# An antibody Fv against a nuclear transport factor 2 family protein

The surface we are looking at is a helix, with the loops and a little strand beside it, on a nuclear transport factor 2 family protein from Sphingobacterium. Our binder, an antibody Fv, covers a mixture of charged and nonpolar side chains there. The structures and binding effects all come from model predictions, so experiments might tell a different story.

The target: MTTLVKTFALAGLLLTSSVSLFASEGKAPKSSEKELNKSNVENVVDAYINGTVKGETTYLNQLFDNSFTQRTQSNPTQEPIGKSAYIKHLKNLDGITYQCEVDYQMLEKSDNYSLAKVTLDFENFTRTDYVTMIQGKNGWSVKEVNSVFKNK

The starting binder: VH: QVQLQQSGPRLVRPSQTLSLTCAISGDSVDNEYAFHSWIRQSPSRGLEWLGRTIYNRPPGNKYAVSVESRITVNPDTSRNQFTLQLNSVTPEDTALYYCAREEYDPSSLTTEFYWGQGTLVTVSS VL: QSALTQPASVSGSPGQSITISCTGTSSVMGNPEFLHWYQQHPDKAPKVLLYEVSKRPSGVSSRFSGSKSGNTASLTISGLQAEDQADYHCQSKDSSGRWVFGGGTKLTVL

Predicted starting complex, target first:
Amino acid sequence: MTTLVKTFALAGLLLTSSVSLFASEGKAPKSSEKELNKSNVENVVDAYINGTVKGETTYLNQLFDNSFTQRTQSNPTQEPIGKSAYIKHLKNLDGITYQCEVDYQMLEKSDNYSLAKVTLDFENFTRTDYVTMIQGKNGWSVKEVNSVFKNK
Amino acid sequence: QVQLQQSGPRLVRPSQTLSLTCAISGDSVDNEYAFHSWIRQSPSRGLEWLGRTIYNRPPGNKYAVSVESRITVNPDTSRNQFTLQLNSVTPEDTALYYCAREEYDPSSLTTEFYWGQGTLVTVSS
Amino acid sequence: QSALTQPASVSGSPGQSITISCTGTSSVMGNPEFLHWYQQHPDKAPKVLLYEVSKRPSGVSSRFSGSKSGNTASLTISGLQAEDQADYHCQSKDSSGRWVFGGGTKLTVL
Repeated sequence: MTTLVKTFALAGLLLTSSVSLFASEGKAPKSSEKELNKSNVENVVDAYINGTVKGETTYLNQLFDNSFTQRTQSNPTQEPIGKSAYIKHLKNLDGITYQCEVDYQMLEKSDNYSLAKVTLDFENFTRTDYVTMIQGKNGWSVKEVNSVFKNK
Repeated sequence: QVQLQQSGPRLVRPSQTLSLTCAISGDSVDNEYAFHSWIRQSPSRGLEWLGRTIYNRPPGNKYAVSVESRITVNPDTSRNQFTLQLNSVTPEDTALYYCAREEYDPSSLTTEFYWGQGTLVTVSS
Repeated sequence: QSALTQPASVSGSPGQSITISCTGTSSVMGNPEFLHWYQQHPDKAPKVLLYEVSKRPSGVSSRFSGSKSGNTASLTISGLQAEDQADYHCQSKDSSGRWVFGGGTKLTVL
């Protein structure tokens, strides 16, 4: 959070000491980056599905918390995969849209913690992602994903 | 140490299917952070990427537009290999064919690259 | 006609520095994570020299360096040596996830 606020100067370039001298004009460099609306948790679940199922990689850095981990439960000795590695993996899929039925159910939804069960139903198996989300300064983000595969 | 070993015919007749095999040792074809490609090289076209597969759940494929109606790249986990099938070949498919593996290591955040030795395939009557 | 343009040939003397360019459209050159350079000696498979613009695999000399500005990538070889005589190929991925190679550059060491 702090690094991104300082680096982008989110409001931070506008809020930094150098920006404050010119803040009366309301100017900030126009960003070419798109912003993910992280104010409600359903938006974050939708962005997760779009990124992992439909190949939309634009929002992945905003979507995942910096401490994010992913684990596949069918391989319990596997080391958790961090944010940078998981984003690289998703980008390596080159925008492929998976052919599956997707739905989700909120298993928990509280002020600072939410848990979604995302089900991807493929022809020969199902994948279930348990998506843990936390609310921070910049809204909701994905903290952890546990994936479970079941053959049909 | 990962190694790629190619096999397949060196002469194929026009209109037939070209089939090549790339055997992998030192790691599995079903590594979800690896993708496996076929590339060919000719004097007239240079290096030309043909397509790749990534073994994931589910697997994903991408093919070059120039061959996408005729090509299939398949992993074979039981034999730890991947194959190229190129249908309806013509003499313009004569080339040196390479298999390759690009493997992302999520723990070290690095990428490794492996190439097969090459197979010269001639398409002629 | 490749979507990535390289000079057909370059030459240099031992000890010199030379630069090989690779230029494409923004659709092919837009993501540095996919820009790679290959060295190919006669009758050998290509070998990755640099990946993701400037990263050197283990075993590649620090005499090889890479950069990218806009839609042009550059491979620089410093302290040119006889064994650097080879073909050099750039590679990138277009916005649809399809890989493209440049036409290749033959480097001659005089």

Numbering runs sequentially along each chain. Binder residues carry VH or VL, and residues without that label belong to the target.

At the start, VH Y104 and VH L109 lie on the helix at A85, and VL E52 pairs with K88. VH R52 and VL K93 form salt bridges with D94, while VH R57 and VH P58 cover an aromatic patch around F125. We compare each design with the best so far, which we call the reference.

## 1. VH position 52

We begin in CDR-H2 with R to W at position 52, and predicted binding is essentially unchanged. The salt bridge to D94 gives way to packing on I96. VH F35 picks up L93, while VH K62 and VL K93 let go of D94. New nonpolar contact may offset the lost charge pairing. The starting design remains the reference.

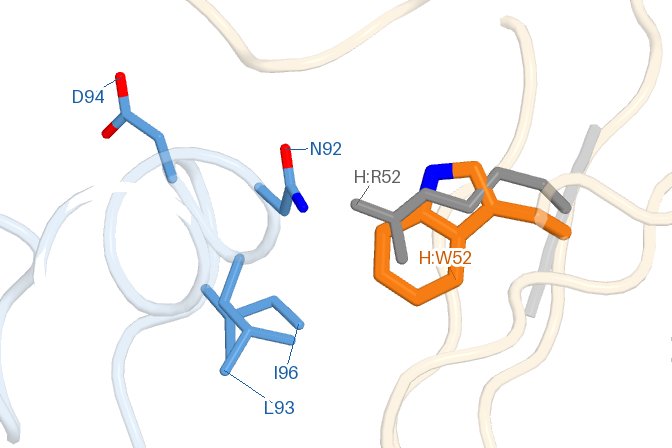
VH R to W at position 52, with the old side chain gray, the new one orange, and target N92, L93, D94 and I96 blue. Throughout, dashed lines are the polar contacts of just the one model drawn; only those that persist from model to model count as bonds in the text.

## 2. VH position 104

In CDR-H3, Y to F at position 104 is predicted to improve binding. Either ring rests on A85 and K88, and elsewhere VH P58 loses F125, so the contacts offer no clear explanation. Perhaps the tyrosine hydroxyl is costly to bury here. This design becomes the reference.

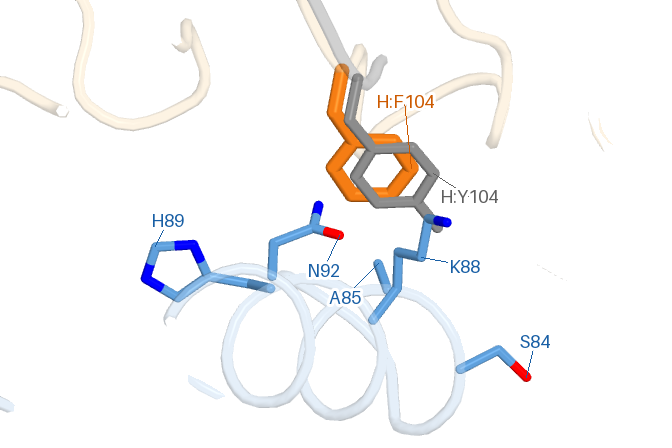
VH Y to F at position 104, beside target S84, A85, K88, H89 and N92.

## 3. VH position 54

With I to V at position 54, in CDR-H2, predicted affinity holds about level. Isoleucine sits against L93, whereas valine, a carbon smaller, only grazes it. A close fit here seems to matter little. We keep isoleucine.

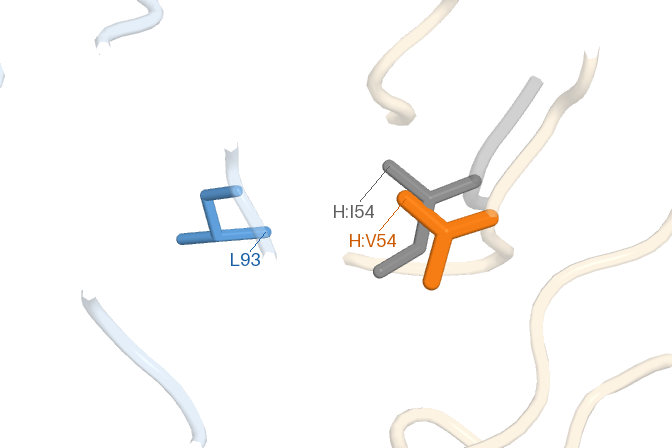
VH I to V at position 54, next to target L93.

## 4. VH position 104

Back in CDR-H3, F to I at position 104 makes a poorer predicted binder. Isoleucine keeps K88 but trades A85 for H89. Hydrogen bonds appear from VH R52 to the N92 backbone and from VH T111 to K88, yet they apparently cannot make up for the flat ring. Phenylalanine stays.

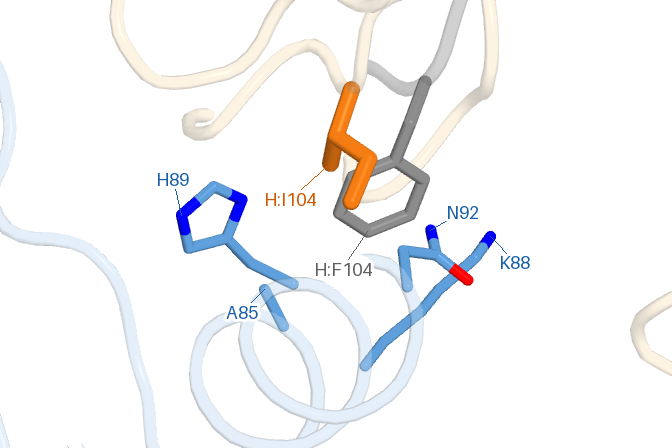
VH F to I at position 104, with target A85, K88, H89 and N92.

## 5. VH position 109

Further along CDR-H3 comes L to E at position 109, and computed binding goes up. Glutamate preserves leucine's packing against S84 and A85 and adds a hydrogen bond to S84. A carboxylate is a good acceptor for a serine, which plausibly explains the gain. We carry this substitution forward.

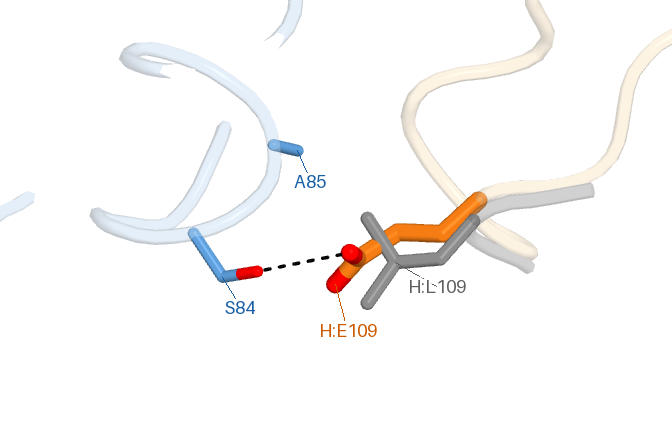
VH L to E at position 109, beside target S84 and A85.

## 6. VH position 104

With F to W at position 104, predicted affinity falls. Tryptophan still covers A85 and K88, but the binder shifts. VH R52 loses a hydrogen bond to the L93 backbone, and VH E109 stops packing against S84. The larger ring may be displacing other contacts, and the reference stands.

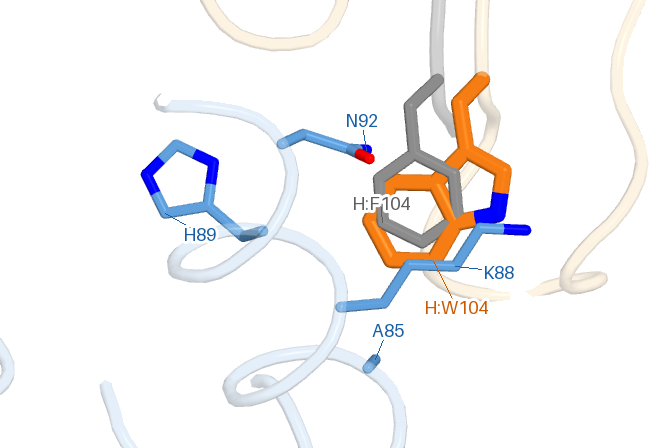
VH F to W at position 104, with target A85, K88, H89 and N92.

## 7. VL position 93

In CDR-L3 we take K to R at position 93, and predicted binding is improved. Arginine retains lysine's packing and salt bridge with D94, and adds hydrogen bonds to the backbone of K91 and N92. Its broad guanidinium group probably suits the exposed carbonyls near the helix end.

The binder also resettles: VL E33 gains a salt bridge with K91, while VH R52 and VH K62 lose hydrogen bonds to the backbone of L93 and D94, respectively. This is our new reference.

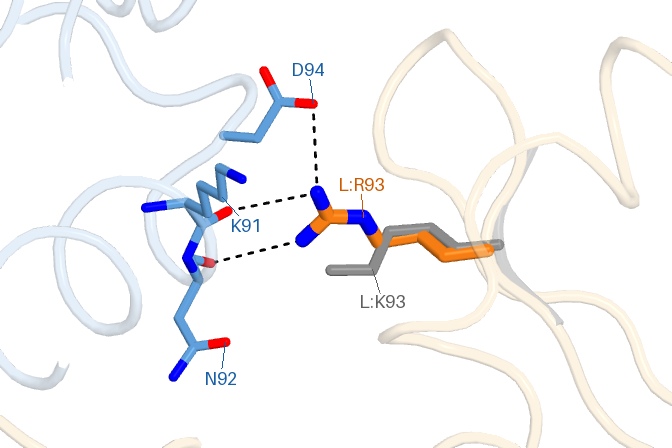
VL K to R at position 93, with the old binder laid onto the new pose near target K91, N92 and D94.

## 8. VL position 33

In CDR-L1, E to Q at position 33 leaves computed binding about where it was. The salt bridge with K91 disappears, and glutamine instead leans on K88, hydrogen bonding to its backbone and to N92. As the pose adjusts, VH gains contacts with H89, D94 and I96, but VH F35 leaves L93. The exchange looks even, and we retain glutamate.

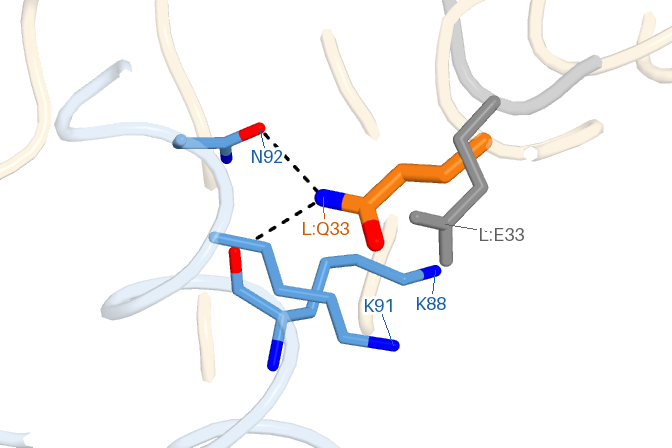
VL E to Q at position 33, near target K88, K91 and N92.

## 9. VL position 34

Next door, F to L at position 34 is predicted to impair binding. Phenylalanine lies against K91, whereas leucine finds no lasting contact. The binder moves, VL E33 and VL R93 lose their bonds to K91, and VH N56 loses its hydrogen bond to Y98. VL K55 also comes near the like charge of K88. The ring seems to brace this region, and we keep it.

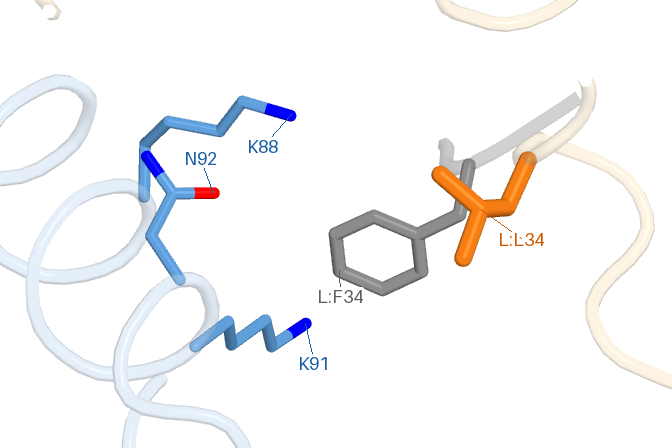
VL F to L at position 34, with target K88, K91 and N92.

## 10. VH position 35

In CDR-H1 we have F to D at position 35, and computed binding goes down sharply. The ring covers N92 and L93, while aspartate holds on to neither. In the altered pose, VH E109 loses its packing and VL R93 its salt bridge, despite new contacts from VH E32 and VH I54. A short, charged side chain is probably a poor partner for nonpolar L93. The reference stands.

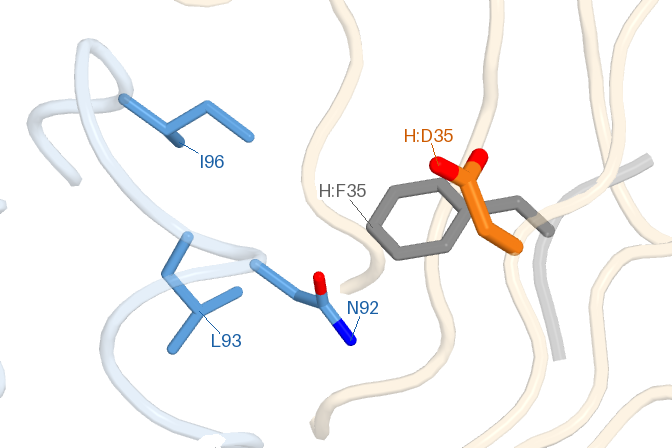
VH F to D at position 35, near target N92, L93 and I96.

## 11. VH position 104

In CDR-H3, F to D at position 104 gives a far poorer predicted binder. Aspartate forms a salt bridge with K88, which sounds attractive, but it abandons A85. The binder shifts, and VH E109 no longer packs against S84 or A85. New hydrogen bonds elsewhere, to Q70, T72 and N92, do not appear to repay the lost packing. We keep phenylalanine.

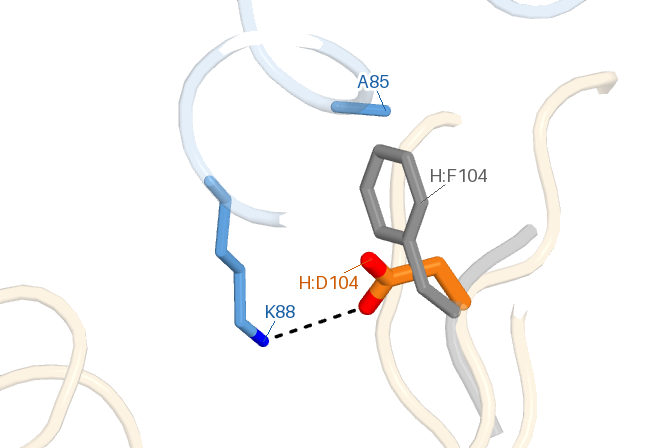
VH F to D at position 104, with the old binder laid onto the new pose beside target A85 and K88.

## 12. VH position 104

With F to L at position 104, predicted binding is greatly reduced. Leucine reaches A85 and K88 as the ring does, but the pose changes: VH F35 comes off N92 and L93, and VH E109 loses packing on S84. Shape at this position may govern how other loops sit. The reference is unchanged.

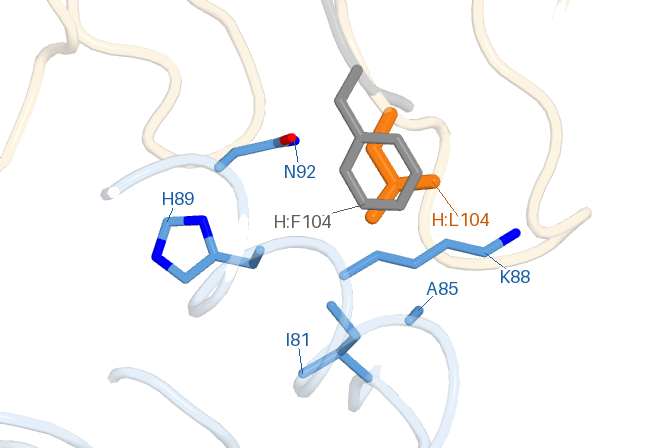
VH F to L at position 104, among target I81, A85, K88, H89 and N92.

## 13. VH position 104

Now F to Y at position 104 restores the starting residue, and predicted affinity falls. Tyrosine keeps K88 but misses A85, and VH E109 loses packing on S84. This agrees with design 2 and suggests that the hydroxyl fits poorly. Phenylalanine remains.

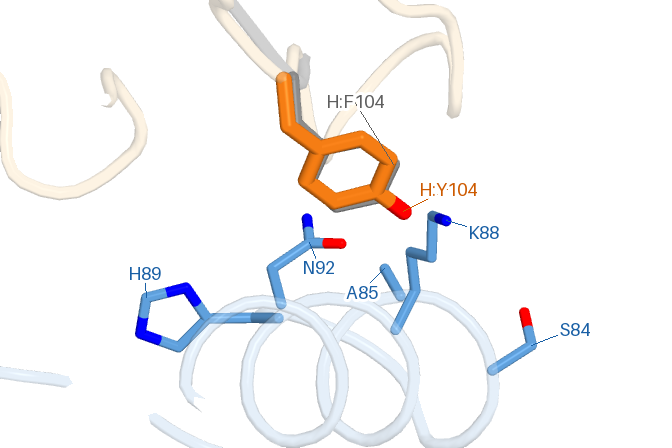
VH F to Y at position 104, beside target S84, A85, K88, H89 and N92.

## 14. VH position 57

In CDR-H2, R to V at position 57 leaves predicted binding about the same. Arginine lies on F125 and F149, whereas valine settles on I96 and Y98 in a shifted pose. VH P58 makes a backbone hydrogen bond with Q99, and VH P59 meets Y98 and Q99, as VH N56 and VH P58 release Y98. The loop seems to have comparable alternative arrangements. We retain arginine.

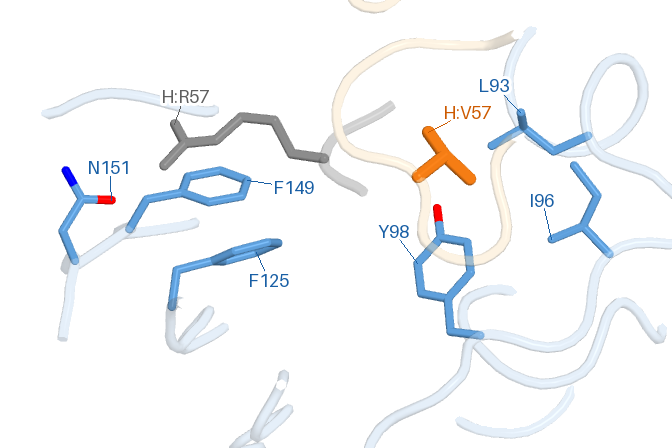
VH R to V at position 57, with target I96, Y98, F125 and F149.

## 15. VH position 109

In CDR-H3, with E to R at position 109, computed binding goes down steeply. Arginine still hydrogen bonds to S84 but loses glutamate's packing on S84 and A85. Its length, or its positive charge near a lysine-bearing helix, may be responsible. Glutamate stays.

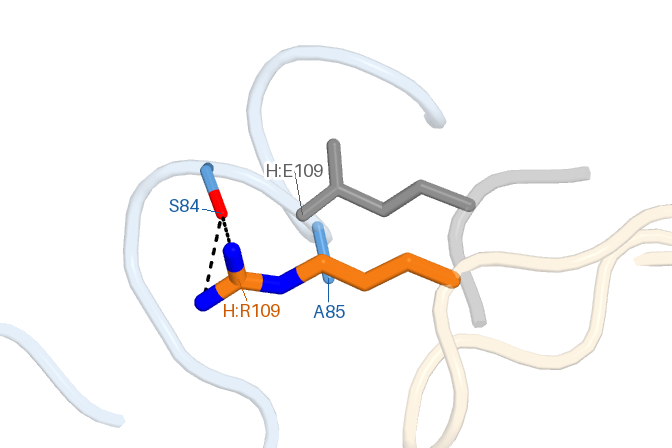
VH E to R at position 109, beside target S84 and A85.

## What this target wants

The best design overall is design 7, a far better predicted binder than the start, with a confidently modelled interface. It carries Y to F at position 104 and L to E at position 109 in VH, and K to R at position 93 in VL.

Its sequence: VH: QVQLQQSGPRLVRPSQTLSLTCAISGDSVDNEYAFHSWIRQSPSRGLEWLGRTIYNRPPGNKYAVSVESRITVNPDTSRNQFTLQLNSVTPEDTALYYCAREEFDPSSETTEFYWGQGTLVTVSS VL: QSALTQPASVSGSPGQSITISCTGTSSVMGNPEFLHWYQQHPDKAPKVLLYEVSKRPSGVSSRFSGSKSGNTASLTISGLQAEDQADYHCQSRDSSGRWVFGGGTKLTVL

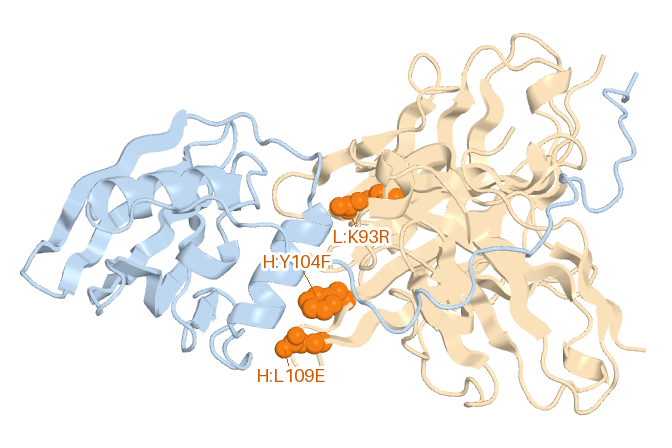
The whole final complex, with the target pale blue, the binder pale orange, and side chains that differ from the start as orange spheres.

The predictions favor plain aromatic rings along the helix: VH F104 on A85 and K88, VH F35 on N92 and L93, and VL F34 on K91. At its ends they favor side chains that both pack and hydrogen bond, with VH E109 at S84 and VL R93 joining D94 to the nearby backbone. VH positions 52, 54 and 57 and VL position 33 each tolerate the one substitution tried.

They disfavor aspartate at VH 35, leucine at VL 34, arginine at VH 109, and every alternative tried at VH 104, especially aspartate and leucine. At that position, neither a complementary charge nor nonpolar character alone matches the predicted fit of phenylalanine.